Side-chain substitutions in a minibinder against a carboxylesterase

The target was a carboxylesterase from Pseudomonadota.

Target sequence: MTLETIEIDPGETPSGSVIWLHGLGADGHDFEPIVPELNLDVPIRFVFPHAPERSVTINGGMEMRAWYDIDPGSPLSGTDDIRSSATAVQELVEVENRNGIPTNRIVLAGFSQGGVVALHLGLRAESRFAGLMALSTYVHDHEHVGNEVSFVSIDTPIFMAHGIADPMIPITRAVTSREALTALNYQVDWREYGMGHQVCPEELVDIKGFLERVLS

Starting binder sequence: NESGKYPYVSTEIVQHPFLQEHAERFGPLTEETKKIFKKSMERAKKIVRGYKRSRGKSGNPAEVYREYQRLIREEKERYLEEAREAIERMQ

Here is the predicted structure of the unmutated complex.
């Protein structure tokens, strides 16, 4: 079953599309209002899927929209959930393909745990994405990611952005993730901002610039 | 344009202070307080969505941000009071 989505079309033939994954406990509406604020000069279609409801261990087993479970007692817990979610997102990529947008004109974007899934899929893809946007996030199992990356993904532009004061995902996790990717020869466009776990106005300008570079 | 000075907040970060303060005051969530929390988060999501849509359109973005902060603070206080009452009823 294909994930339910919020979709924004540009009102003309899109130059490409962005599939944007939300963070823990949010839904597809969370980043939908960002689109008019980006003030894009290129026609870009946006797809914001809703994560499935699941029990989240760190929150006492509460049901919420989540791409994967988080269990602090098991550092690699959620690996199977991440794979499942990546498969569900790949189905959305295939919908974009059937609607005339090839994979190399699609950006995968994600915030927080959505960024983990975007990176998981994008680095293992059999066809290169136009770009990856990893916002306030990290690489799951960064020590072993090199065992699973695809050859075609090496040339994928990667935008990584993080708040210096992020209390949810310390910036050191993102830095470690950047270093792992750089060691694997990925080119990472890295940005830091004086903020917490959020997106700031300067970041919106930088996101616009990245999207227009890779989807123009 | 001063609207660009104020953050684009995520729903994820909004829920964190509610959960943190709940744990400090009451310990683990119960089944009843999970229900109360979920209803509170539906209200908080509406506040966040309203802020996100208004921040780019207001002639006074500082006031929009202050009102958003006030509304979220009030919602957290409401949640904590409802959670307290539910816990006391079960003792």
């Amino acid at each position: 079953m294909t994930l339910e989505t919020i979709e924004i079309d540009p009102g003309e033939t899109p130059s490409g599309s962005v599939i944007w994954l939300h963070g823990l406990g949010a839904d597809g509406h969370d980043f939908e209002p960002i689109v008019p604020e980006l003030n894009l000069d290129v026609p870009i279609r946006f797809v914001f899927p809703h994560a499935p409801e699941r029990s989240v261990t760190i929150n006492g087993g509460m049901e919420m929209r989540a791409w994967y479970d988080i269990d602090p007692g098991s550092p690699l817990s959620g690996t199977d959930d991440i794979r499942s979610s990546a498969t569900a997102v790949q189905e959305l990529v295939e919908v974009e393909n059937r609607n005339g947008i090839p994979t190399n004109r699609i950006v995968l974007a994600g915030f927080s745990q959505g960024g983990v899934v975007a990176l998981h899929l994008g680095l293992r893809a059999e066809s290169r994405f136009a770009g990856l946007m990893a916002l306030s996030t990290y690489v799951h199992d960064h020590e072993h990611v090199g065992n699973e990356v695809s050859f075609v993904s090496i040339d994928t532009p990667i935008f990584m952005a993080h708040g210096i004061a992020d209390p949810m995902i310390p910036i050191t996790r993102a830095v470690t993730s950047r270093e792992a990717l750089t060691a694997l020869n990925y080119q990472v466009d890295w940005r830091e901002y004086g903020m917490g776990h959020q997106v700031c106005p300067e970041e919106l300008v930088d996101i616009k610039g990245f999207l227009e570079r890779v989807l123009s | 344009n001063e609207s660009g000075k104020y953050p684009y907040v995520s729903t994820e970060i909004v829920q964190h202070p509610f959960l943190q303060e709940h744990a400090e005051r009451f310990g683990p969530l119960t089944e009843e307080t999970k229900k109360i929390f979920k209803k509170s988060m539906e209200r908080a999501k509406k506040i966040v969505r309203g802020y996100k849509r208004s921040r780019g359109k207001s002639g006074n973005p500082a006031e929009v941000y202050r009102e958003y902060q006030r509304l979220i603070r009030e919602e957290k206080e409401r949640y904590l009071e409802e959670a307290r009452e539910a816990i006391e009823r079960m003792q």

All structures and binding effects described here were predicted by computation, and none was measured.

1. The first candidate, L19G, was a much poorer predicted binder than the starting design, which remained the running best. In the binder's first helix, L19 had only grazed target N59 and M62, and glycine kept no steady contact. Although a few contacts formed elsewhere, binder T11, I13 and Q15 lost theirs with target A26, M168 and L24, respectively. Glycine may have loosened the helix that positioned them.

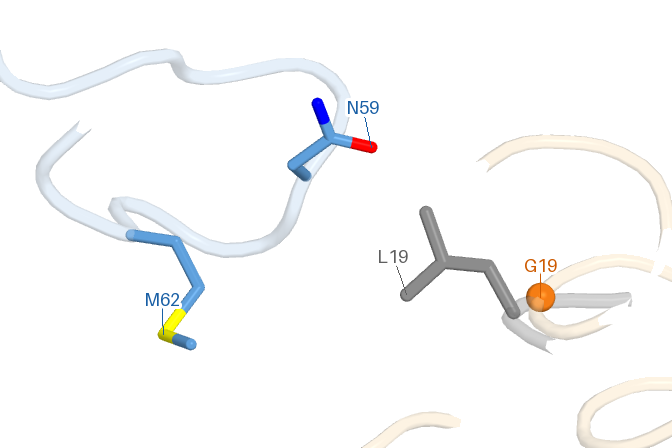
L19G near target N59 and M62, with the old side chain in gray, the new residue in orange and target residues in blue. In every panel, a dashed line is a polar contact in that particular model; the text follows the consensus of the predictions, so the two can differ.

2. Predicted affinity decreased sharply with E12K, and the substitution was discarded. From the first helix, binder E12 had hydrogen-bonded to target S112 and H197 and rested against G23, L24 and H197. The lysine candidate could not be placed reliably on the target. A longer, positive side chain probably could not replace a carboxylate that accepted hydrogen bonds there.

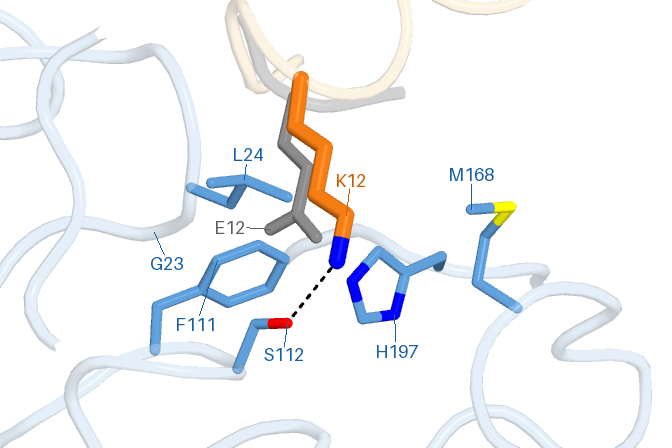
E12K, shown with target G23, L24, F111, S112, M168 and H197.

3. Together, Y8W and S10V were expected to enhance affinity, and this candidate became the running best. Both lay in the loop before the binder's first helix. Tryptophan gave up tyrosine's hydrogen bonds to the backbone of target D30 and I34 and formed one to E37, while preserving the packing against F31, P33, I34 and V199 and the main-chain bond with V199. Valine kept serine's contact with target F111 and also reached F31. More nonpolar surface plausibly suited this hydrophobic patch, but neither substitution was tested alone.

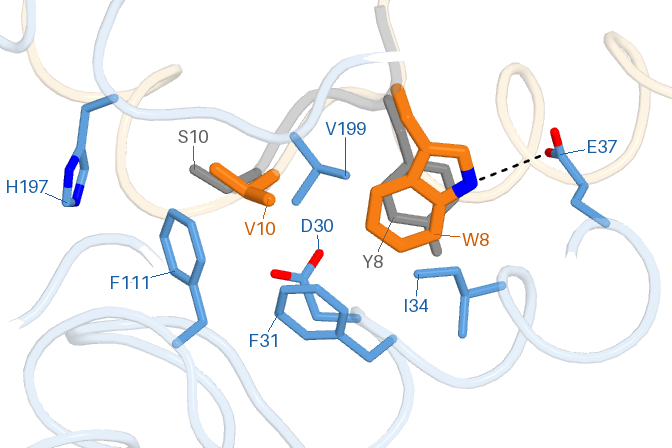
Y8W and S10V among target D30, F31, I34, E37, F111, H197 and V199.

4. H16F left predicted affinity essentially unchanged and was not kept. At this first-helix position, histidine and phenylalanine both lay against target M168, suggesting that either ring could serve. Elsewhere, binder K45 gained a contact with target A26, while binder K38 lost one with target M62.

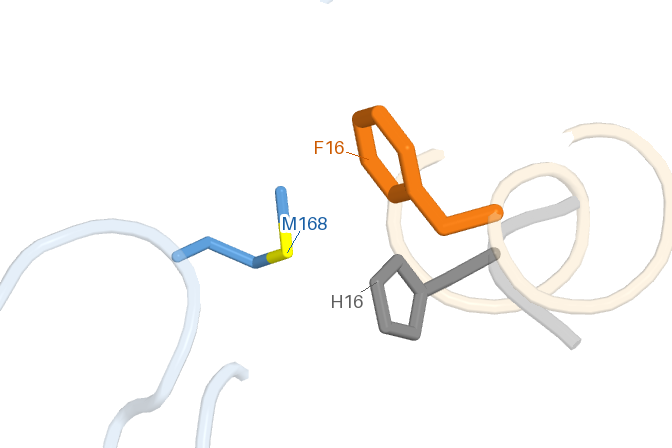
H16F beside target M168.

5. The modelled interaction got weaker with E12N, so glutamate stayed. Asparagine retained the hydrogen bond to target H197 but lost the one to S112, along with the packing against G23, L24 and H197. The neighboring binder residues T11 and I13 also lost contacts. The shorter, neutral amide apparently reproduced only part of glutamate's role.

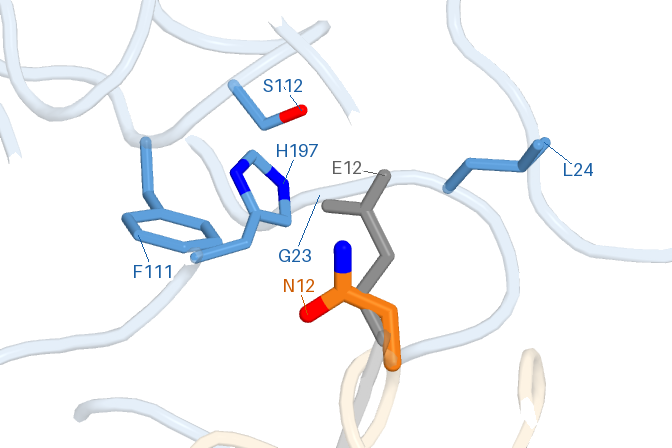
E12N, shown with target G23, L24, F111, S112 and H197.

6. Combining V48L and K52L in the second helix made little difference to predicted affinity, and neither was carried forward. Binder residue 48 only brushed target D30 in either form. Leucine at 52 still touched target P33 but lacked lysine's salt bridge to D30 and hydrogen bond to its backbone. Among other shifts, binder L29 met target M62, and binder W8 exchanged its hydrogen bond with target E37 for packing. Gains may have offset losses, but the two substitutions' effects could not be separated.

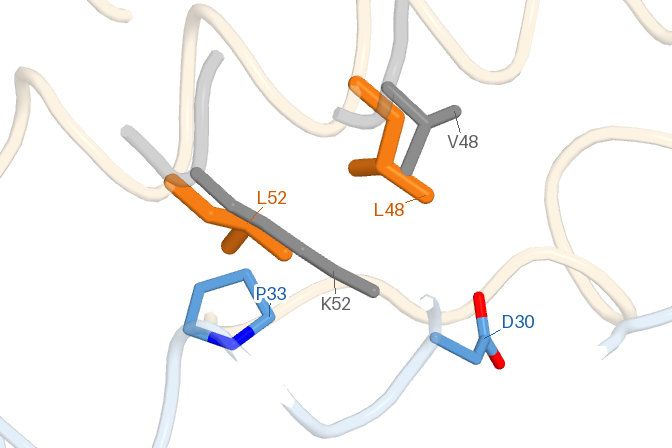
V48L and K52L near target D30 and P33.

7. A candidate bearing W8R and R49Y was a far poorer predicted binder, and the running best stood. Arginine at 8 formed a salt bridge with target E37 and touched P201 and L204, but abandoned F31, P33, I34 and V199, including the main-chain bond. In the second helix, tyrosine at 49 kept arginine's contact with target H29, adding packing against D30 and a hydrogen bond to D27. Removing the aromatic ring from the hydrophobic patch seemed the likelier cause of the decline.

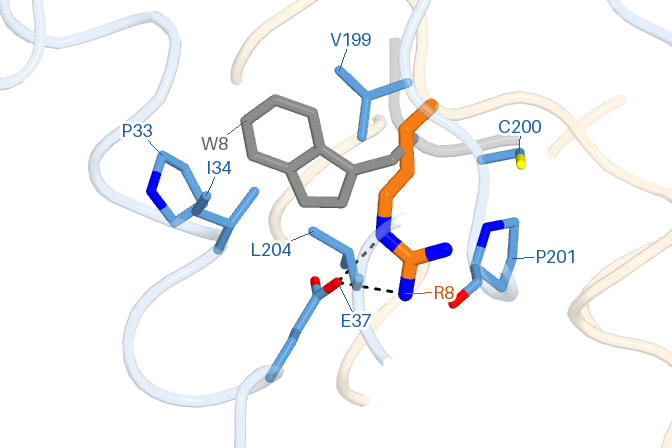
W8R among target P33, I34, E37, V199, C200, P201 and L204.

8. With R49Y alone, predicted affinity increased, giving a new running best. Where arginine had touched only target H29, tyrosine lay against H29, E32 and P33 and hydrogen-bonded to E32. A broad ring tipped with a hydroxyl appeared to suit this partly polar surface. The result also pointed to W8R as the damaging substitution in the previous candidate.

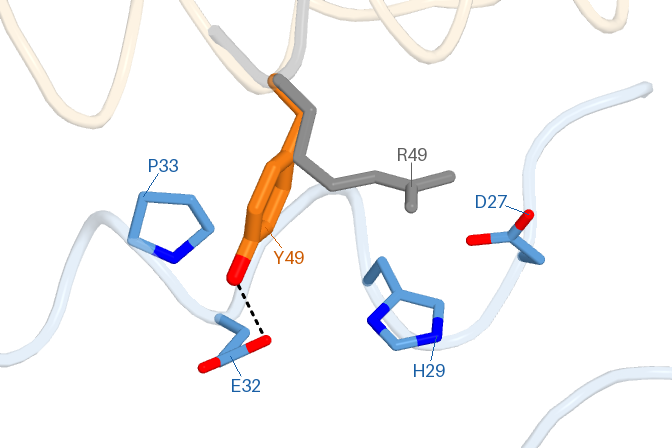
R49Y beside target D27, H29, E32 and P33.

9. K52H was expected to reduce affinity and was set aside. Histidine maintained contact with target P33 but lost both polar links to D30, and binder W8 again traded its hydrogen bond with target E37 for packing. The same losses had been tolerated when K52L accompanied V48L, so they did not fully explain this result.

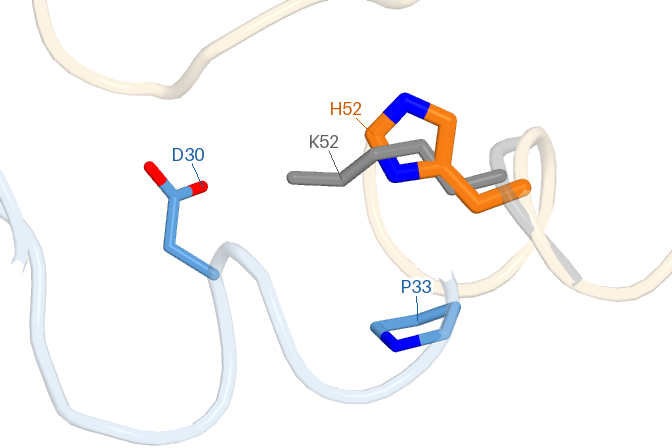
K52H near target D30 and P33.

10. The modelled interaction became much weaker with I13K, leaving the running best in place. Binder I13, in the first helix, had nestled against target M168 and H197. No dependable bound arrangement emerged for the lysine candidate, perhaps because a long, charged side chain was hard to accommodate beside those residues.

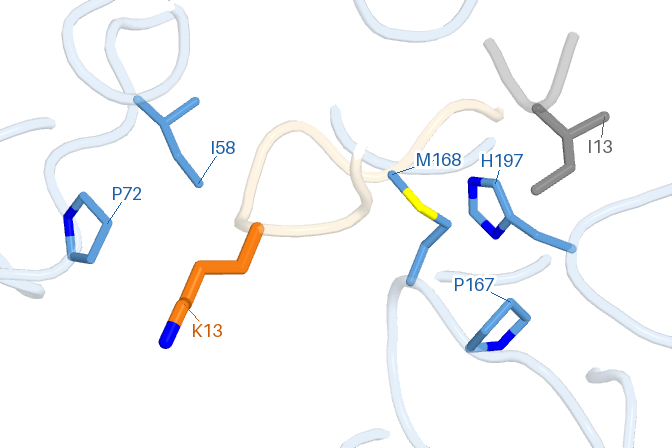
I13K overlaid on the earlier design's pose, with target I58, P72, P167, M168 and H197.

11. Pairing L19V with K52I caused a large decrease in predicted affinity, and both were dropped. Valine at 19 packed against target N59, which leucine had only skimmed, but isoleucine at 52 held neither D30 nor P33. Binder W8 lost contacts with target F31 and E37, and binder Y49 lost its hydrogen bond to target E32. Both new residues were beta-branched and may have fitted their helices poorly, though neither could be blamed individually.

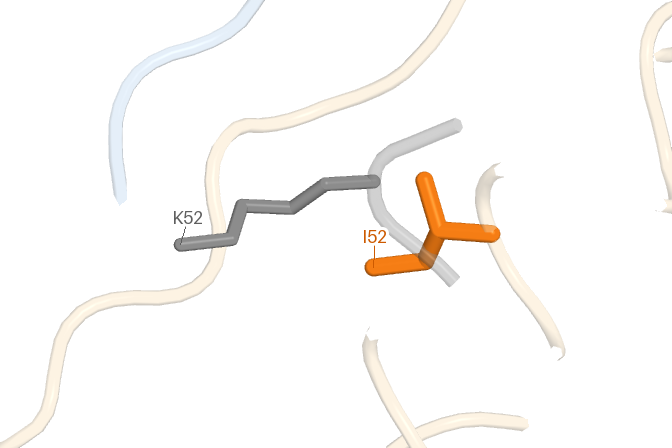
K52I, with the old binder overlaid on the new pose and no target residue close enough to draw.

12. E12K, now made in the running best carrying W8, V10 and Y49, was again expected to reduce affinity greatly and was rejected. Glutamate had still been hydrogen-bonded to target S112 and H197, whereas the lysine candidate's placement was once more uncertain. The improvements elsewhere apparently could not compensate for reversing this charge.

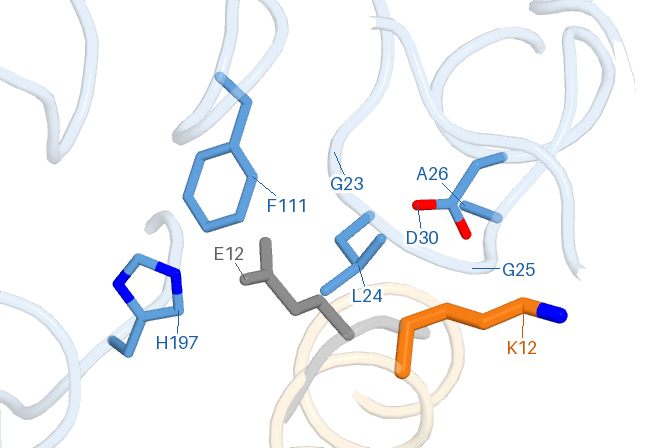
E12K, shown with target G23, L24, G25, A26, D30, F111 and H197.

13. I13S gave a better predicted binder, which became the running best. Serine replaced isoleucine's packing against target M168 and H197 with a hydrogen bond to the H197 backbone. Binder E12 picked up contact with target M168, while binder K45 lost its salt bridge to target D27. Taken with I13K, this suggested that polarity helped here when the side chain was small and could bond to the target's main chain.

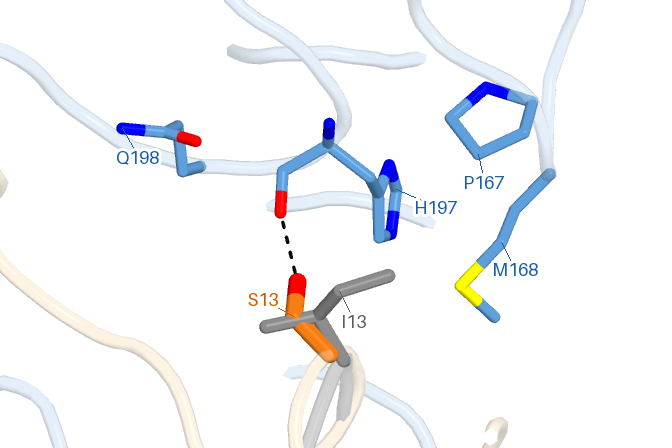
I13S beside target P167, M168, H197 and Q198.

14. Predicted affinity stayed about level with N1S, which was not adopted. Neither asparagine nor serine made lasting contact with the target from the binder's N-terminal loop, consistent with a position outside the interface.

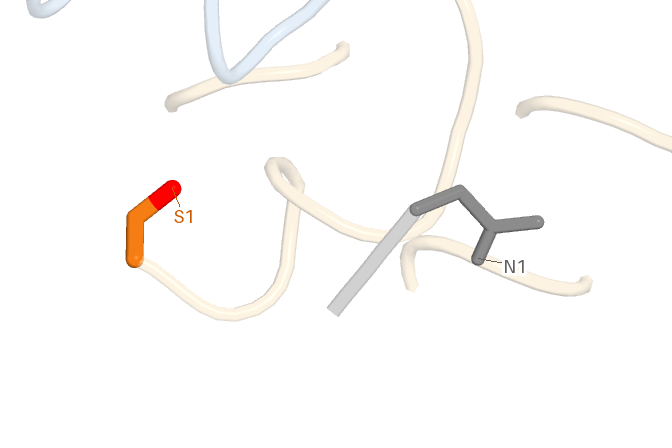
N1S, with the old binder overlaid on the new pose and no target residue near enough to show.

15. H16D and K52Y together made the modelled interaction far weaker, and neither was retained. Aspartate at 16 still touched target M168, and tyrosine at 52 kept P33 but lost lysine's bonds to D30. Binder K45 regained its salt bridge with target D27, but binder S13 and K45 lost their hydrogen bonds to the target backbone. A charge beside methionine, a bulky ring at 52, or both may have disturbed the fit.

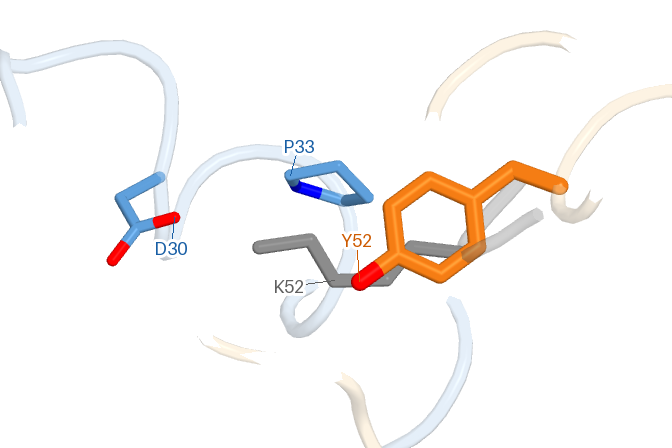
K52Y near target D30 and P33.

The best design overall was candidate 13, which carried Y8W, S10V, I13S and R49Y. It was a far better predicted binder than the start, and its interface was modelled with confidence.

Final binder sequence: NESGKYPWVVTESVQHPFLQEHAERFGPLTEETKKIFKKSMERAKKIVYGYKRSRGKSGNPAEVYREYQRLIREEKERYLEEAREAIERMQ

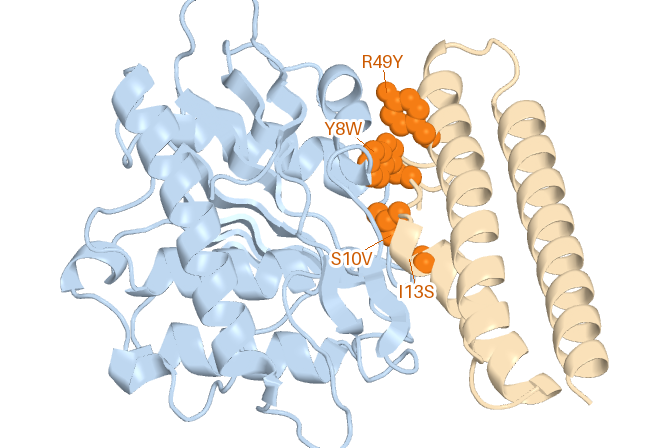
The whole final complex, with the target in pale blue, the binder in pale orange and side chains that differ from the start as orange spheres.

In the binder's leading loop, the predictions favored tryptophan at 8 together with valine at 10, covering the hydrophobic patch of target F31, P33, I34, F111 and V199. In the first helix, they favored glutamate at 12 to reach target S112 and H197, a small serine at 13 to bond with the H197 backbone, and either histidine or phenylalanine at 16 against target M168. Leucine was preferred at 19 despite its slight contact.

In the second helix, they favored tyrosine at 49 against target H29, E32 and P33, and retaining lysine at 52 beside target D30, although leucine was tolerated there alongside V48L. Further contacts, never tested by substitution, came from binder T11, Q15, K45 and R55, and from binder K34, F37 and K38 around target M62. The predictions argued against lysine at 12 or 13, asparagine at 12, arginine at 8, glycine at 19 and histidine at 52, and against pairing L19V with K52I or H16D with K52Y.